User: The target is a lipoyl-binding domain-containing protein from Actinomycetota, or possibly one domain of it. Where does this 94-residue minibinder sit on it?

Target: MEIRATRSGYMVFWKGPDGDSVVEGRVVASMEQGKGSMAITAPCSGKLEILFDRGMTKDGRLLATANAG

Starting binder: SMSLEELIRELIEMARRFGVDVSEAEEVLRELESRELTYDELKELKDDFMESMTEMYNFLLSEESGASEEEIRKAEKLFDRIVRKFEERLREAQ

The two are predicted to dock like this:
């Protein structure tokens, strides 16, 4: 399943490493713009593959996948 | 390697060419150059800069700016380098 940015102009910061095992609903990253912050949660349980390690987001940018084992 | 102040200056120069409002980024630069700042002061400036980054980036993405994809990617890299330099300086101030 794909994890995509929903805002432009926020920075993505991951809460765990590439390849992490995640449970559906766990916070895996944040999107930050100074005082404003939005949580990114795992859409399913599985292995997290980070495709966009960090940086400024664009709406719709593919950030990661979560793949059921 | 470029300092935090040099990177912010580079971003301001680039962004100004596209009609971006750089006034907040200029204020952040002035504060950084004015004196040695405490951890809390640096954290506040980083937050202020990141809010400014959001506004600048969204203007660059707009049709009005005329920025190309390559110019937008250059801005993205500058934003990231600046945030990393802020983090570095924050660690030094602790």

Reply: Binder helices 3 and 4 cover a hydrophobic patch formed by the target's Met11 and Phe13, on a strand, and Met56, in a loop. Around it, target loops present Ser8, Gly9, Gln33 and the positively charged Lys35, Arg54, Lys58 and Arg61. All structures and binding outcomes here are computational estimates, and none has been measured.

User: Each variant is compared with the parent sequence, meaning the best design so far. What does E51H in helix 3 do?

Reply: Predicted affinity is lower, so the edit is dropped. Glu51 rests against target Gln33, whereas histidine hydrogen-bonds to it and touches target Lys35. Binder Thr54 gains some packing but loses its hydrogen bond to target Gly9, and binder Met53 and Glu76 leave target Met56. Those losses may outweigh the gains.

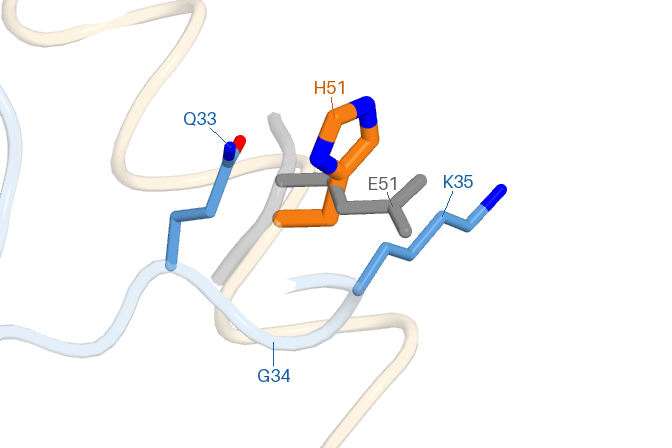
E51H, with the old side chain in gray, the new one in orange, and target Gln33, Gly34 and Lys35 in blue. Each close-up shows one of several predicted models, with close polar atoms joined by dashes; some don't hold up in repeat predictions, and the text doesn't count them.

User: What about E87L in helix 4?

Reply: It is predicted to be strongly deleterious. Glu87 forms a salt bridge with target Arg54, and with leucine no reliable binding arrangement emerges. Losing the charge pair is a plausible cause.

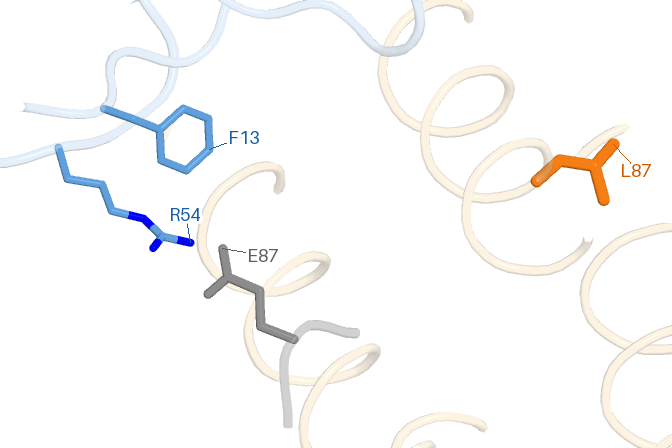
E87L overlaid on the parent's pose, with target Phe13 and Arg54.

User: And E44D in helix 3?

Reply: The edit is predicted to be neutral and is not kept. Either acid only grazes target Lys35, so side-chain length seems unimportant here.

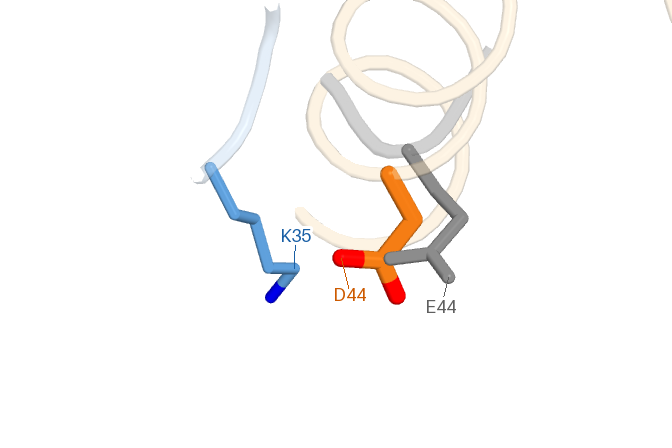
E44D beside target Lys35.

User: How does R84D in helix 4 fare?

Reply: Predicted affinity is much lower. Arg84 lies against target Arg54 despite their like charges. An acid might seem a better partner, yet the aspartate variant cannot be placed with confidence. The long arginine may supply packing that outweighs the repulsion.

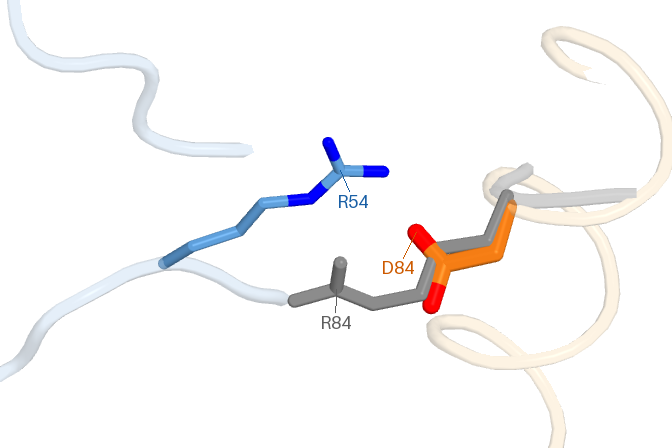
R84D overlaid on the parent's pose, with target Arg54.

User: What happens with E55K in helix 3?

Reply: Predicted affinity is higher, and E55K enters the parent sequence. Neither residue keeps a steady contact with the target, though neighboring binder Thr54 gains a hydrogen bond to target Gln33. The effect appears indirect, and the contacts do not establish its cause.

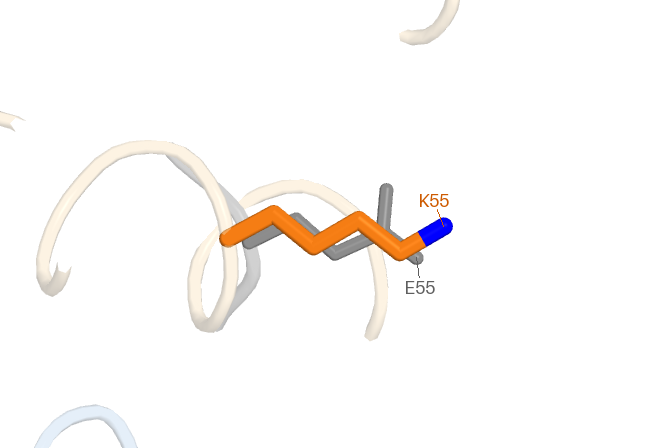
E55K, with no target residue close enough to draw.

User: What does E87L do on this new parent sequence?

Reply: Again it is predicted to be strongly deleterious. Glu87 only brushes target Arg54 in this parent, yet leucine still leaves the complex without a dependable pose. The acid may matter for overall charge balance, beyond any single salt bridge.

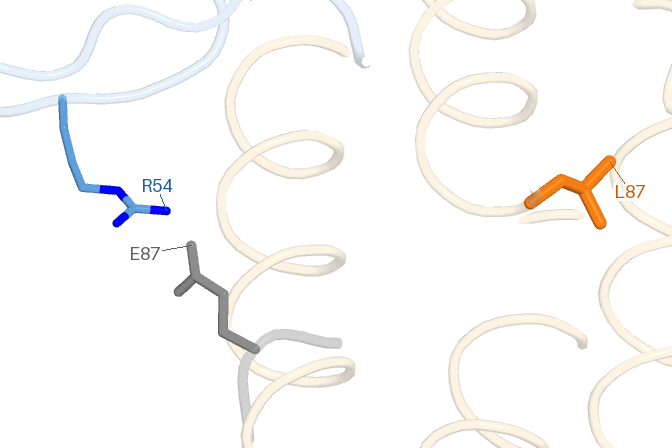
E87L superimposed on the parent's pose, near target Arg54.

User: And E76W in helix 4?

Reply: This variant has far lower predicted affinity. Glu76 touches target Met56 and forms a salt bridge with target Arg61, while the tryptophan variant has no well-defined placement. The missing negative charge may be responsible, perhaps along with the added bulk.

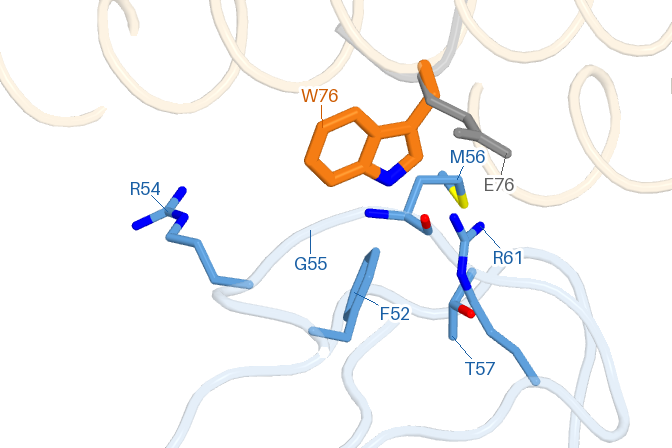
E76W overlaid on the parent's pose, with target residues including Met56 and Arg61.

User: What about R84Y?

Reply: It is predicted to be deleterious. Tyrosine removes the like-charge pairing with target Arg54 but makes only glancing contact where arginine packs. As with aspartate, relieving the repulsion does not seem to make up for losing arginine.

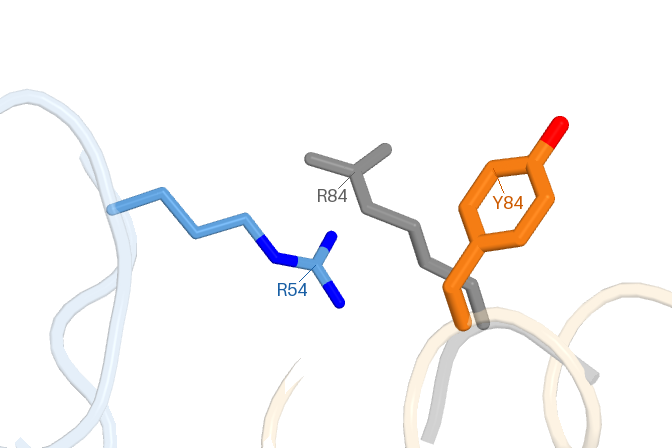
R84Y beside target Arg54.

User: How does Y57H in helix 3 turn out?

Reply: Predicted affinity is much lower. Tyr57 lies across target Gly9, Met56, Thr57 and Lys58, spanning two loops. Histidine yields no trustworthy pose, possibly because its smaller, more polar ring cannot cover that surface.

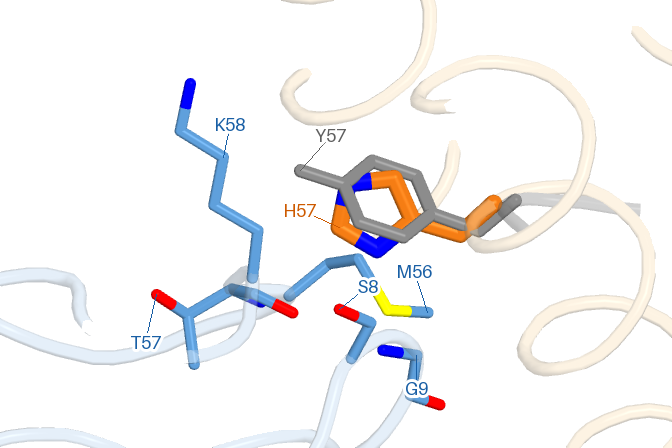
Y57H overlaid on the parent's pose, with target Ser8, Gly9, Met56, Thr57 and Lys58.

User: And Y57S?

Reply: It too is predicted to be strongly deleterious. Serine removes the ring altogether, and the binder's placement becomes uncertain. A hydroxyl alone apparently cannot replace tyrosine's broad packing face.

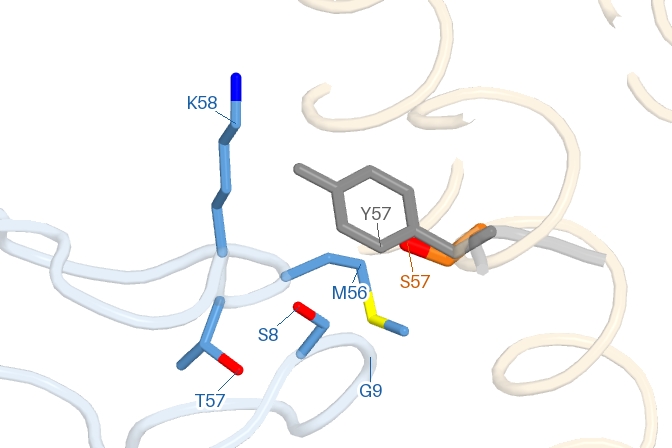
Y57S with target Ser8, Gly9, Met56, Thr57 and Lys58.

User: What does T54S in helix 3 do?

Reply: The edit is predicted to be beneficial, making the parent sequence T54S/E55K. Serine retains the hydrogen bonds to the target's Gly9 backbone and Gln33, while trading packing against target Tyr10 for Gln33. Binder Val83 now reaches target Phe13, although binder Met50 and Met53 lose some contacts. Removing threonine's methyl group may let the helices settle differently.

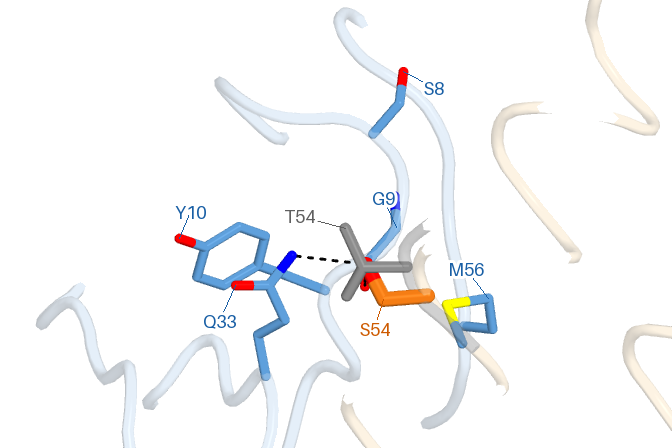
T54S with target Ser8, Gly9, Tyr10, Gln33 and Met56.

User: How does E51H fare in this background?

Reply: Here predicted affinity is higher, and the parent sequence becomes E51H/T54S/E55K. Glu51 only skims the target loop from Gln33 to Lys35. His51 makes a backbone-to-backbone hydrogen bond with Gln33 and leans on Lys35, whose salt bridge switches from binder Glu44 to binder Asp48.

In the starting design, the same edit costs binder position 54 its hydrogen bond to target Gly9. Here that bond survives, which may explain the reversal, although the backgrounds differ by both T54S and E55K.

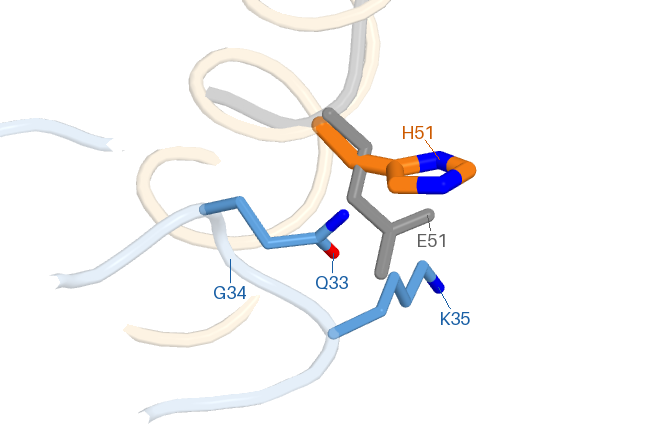
E51H with target Gln33, Gly34 and Lys35.

User: What about V22T, in a binder loop?

Reply: Predicted affinity is essentially unchanged, and valine stays. Neither it nor the similarly shaped threonine makes lasting contact with the target.

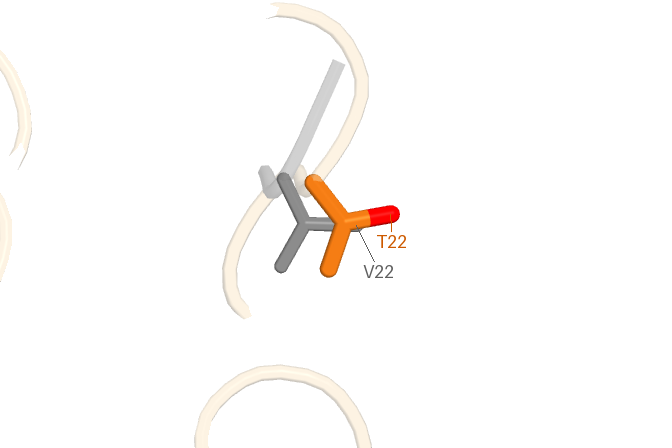
V22T, with no target residue near enough to show.

User: And N58I in helix 3?

Reply: It is predicted to be neutral, so Asn58 remains. Both side chains rest against target Ser8, suggesting that this contact does not require a polar group.

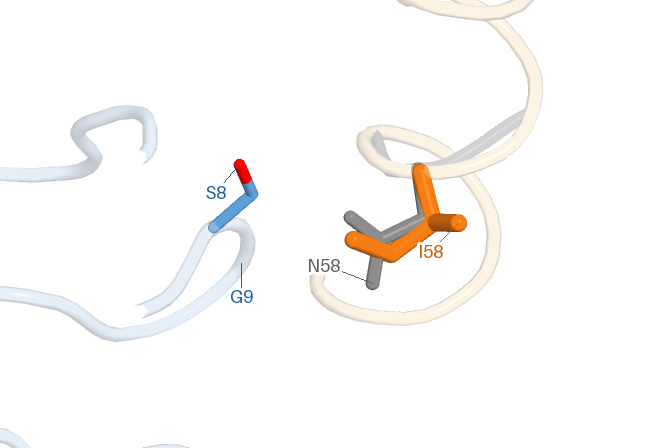
N58I with target Ser8 and Gly9.

User: What is the effect of L61K in helix 3?

Reply: The variant has lower predicted affinity. Lysine touches target Lys58 as leucine does, but brings a like charge. Binder Tyr57 loses contact with target Thr57 and Lys58, which a new hydrogen bond from binder Asn58 to target Ser8 apparently cannot offset.

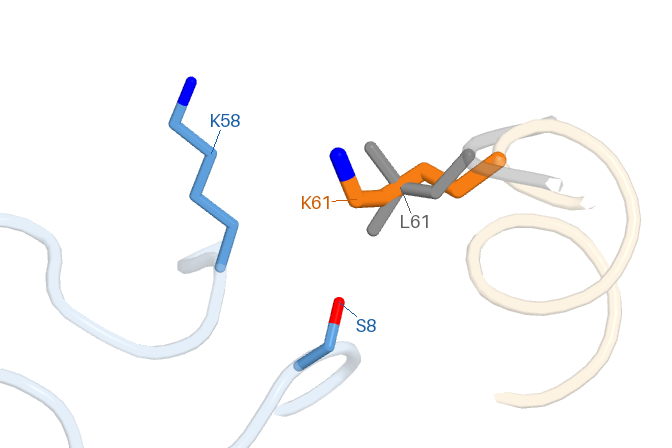
L61K with target Ser8 and Lys58.

User: How about D80I in helix 4?

Reply: It is predicted to be deleterious. Asp80 forms a salt bridge with target Arg54, whereas isoleucine offers only packing against Arg54 and Gly55. Binder Met50, Tyr57 and Arg84 also lose contacts. Charge pairing seems to suit this spot better than hydrophobic surface.

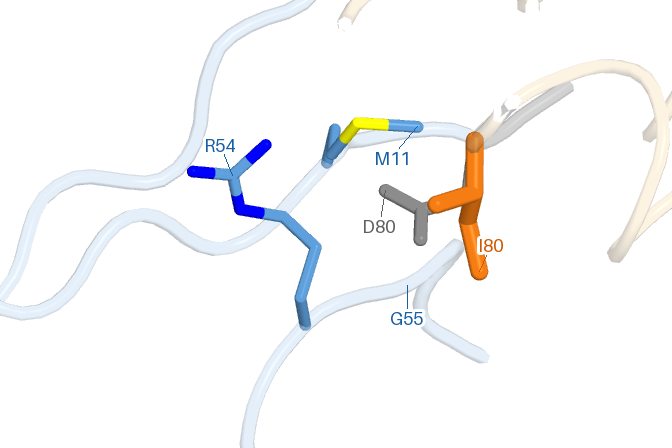
D80I with target Met11, Arg54 and Gly55.

User: What does D48E in helix 3 do?

Reply: Predicted affinity stays about the same, and the edit is not adopted. Asp48 pairs with target Lys35, while the longer glutamate finds no steady partner. That salt bridge therefore looks dispensable.

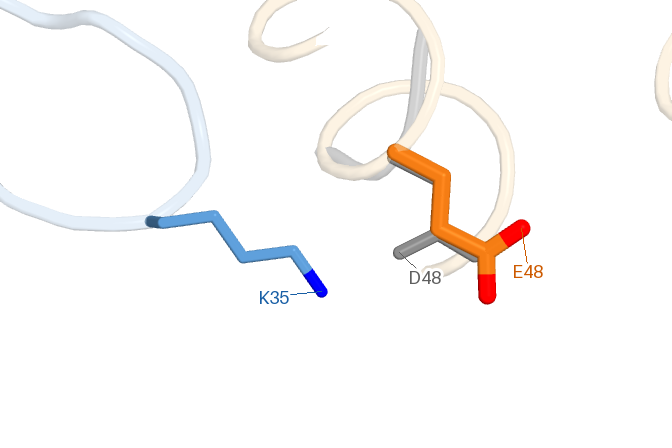
D48E with target Lys35.

User: And V83I in helix 4?

Reply: This edit is predicted to be neutral, leaving Val83 in place. Both residues sit against target Met11 and Phe13, so there seems to be room for the extra carbon. Binder Met50 gains contact with target Gln33 and Gly34, without a clear benefit.

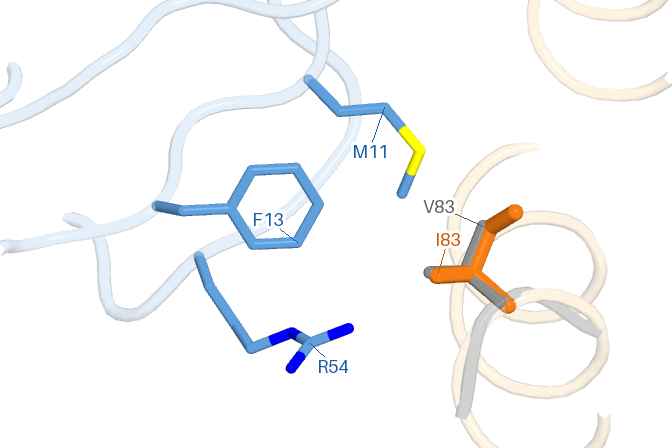
V83I with target Met11, Phe13 and Arg54.

User: What happens with E76Y?

Reply: Predicted affinity is far lower. Tyrosine rests on target Met56 but gives up the salt bridge to target Arg61, and binder Tyr57 loses contact with target Thr57 and Lys58. Together with E76W, this suggests that a large aromatic ring is a poor substitute for the acid.

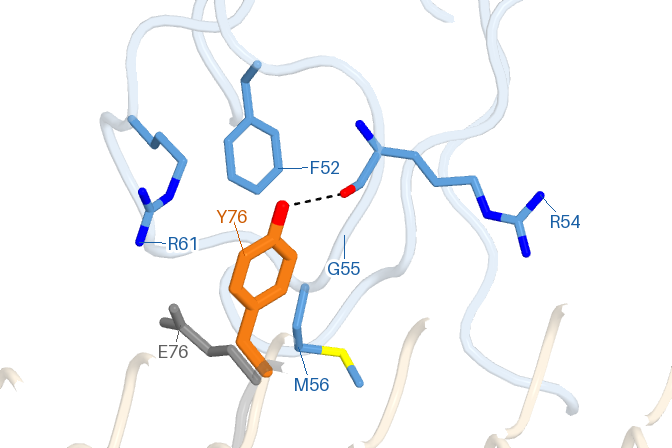
E76Y with target Phe52, Arg54, Gly55, Met56 and Arg61.

User: Which design is best overall?

Reply: It is E51H/T54S/E55K, which has a confidently modelled interface and much higher predicted affinity than the starting binder.

Final binder: SMSLEELIRELIEMARRFGVDVSEAEEVLRELESRELTYDELKELKDDFMHSMSKMYNFLLSEESGASEEEIRKAEKLFDRIVRKFEERLREAQ

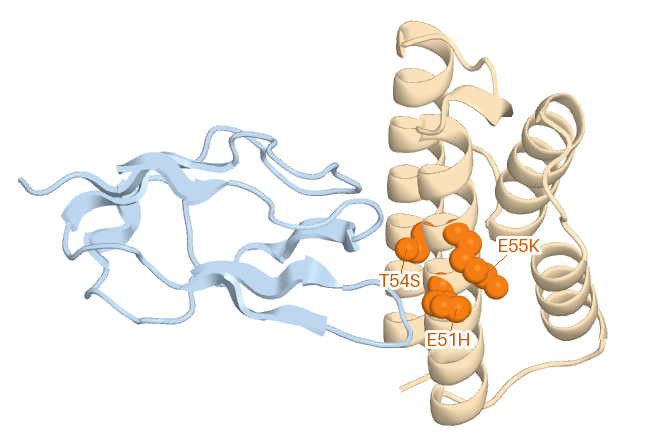
The final complex, with the target in pale blue, the binder in pale orange, and the side chains changed by E51H/T54S/E55K as orange spheres.

User: What does this target want from a binder?

Reply: The predictions favor a hydrophobic center bordered by acids that face the target's arginines. Binder Met50 and Val83 cover target Met11 and Phe13, while binder Tyr57 and Phe79 cover target Met56. Position 57 appears to need tyrosine's large ring, and position 83 accepts valine or isoleucine. Met50 and Phe79 are never edited, so their roles are inferred from contacts alone.

On helix 4, the predictions favor Glu76 opposite target Arg61, and Asp80 and Glu87 around target Arg54, with binder Arg84 retained despite its charge. On helix 3, they favor a small hydrogen-bonding serine at 54, lysine at 55, uncharged leucine at 61, and histidine at 51 once T54S/E55K is present. Binder positions 22, 44, 48 and 58 tolerate the substitutions tried.

The changes to avoid are replacing those helix 4 acids with hydrophobic or aromatic residues, shrinking Tyr57, exchanging Arg84 for aspartate or tyrosine, and placing a lysine against target Lys58.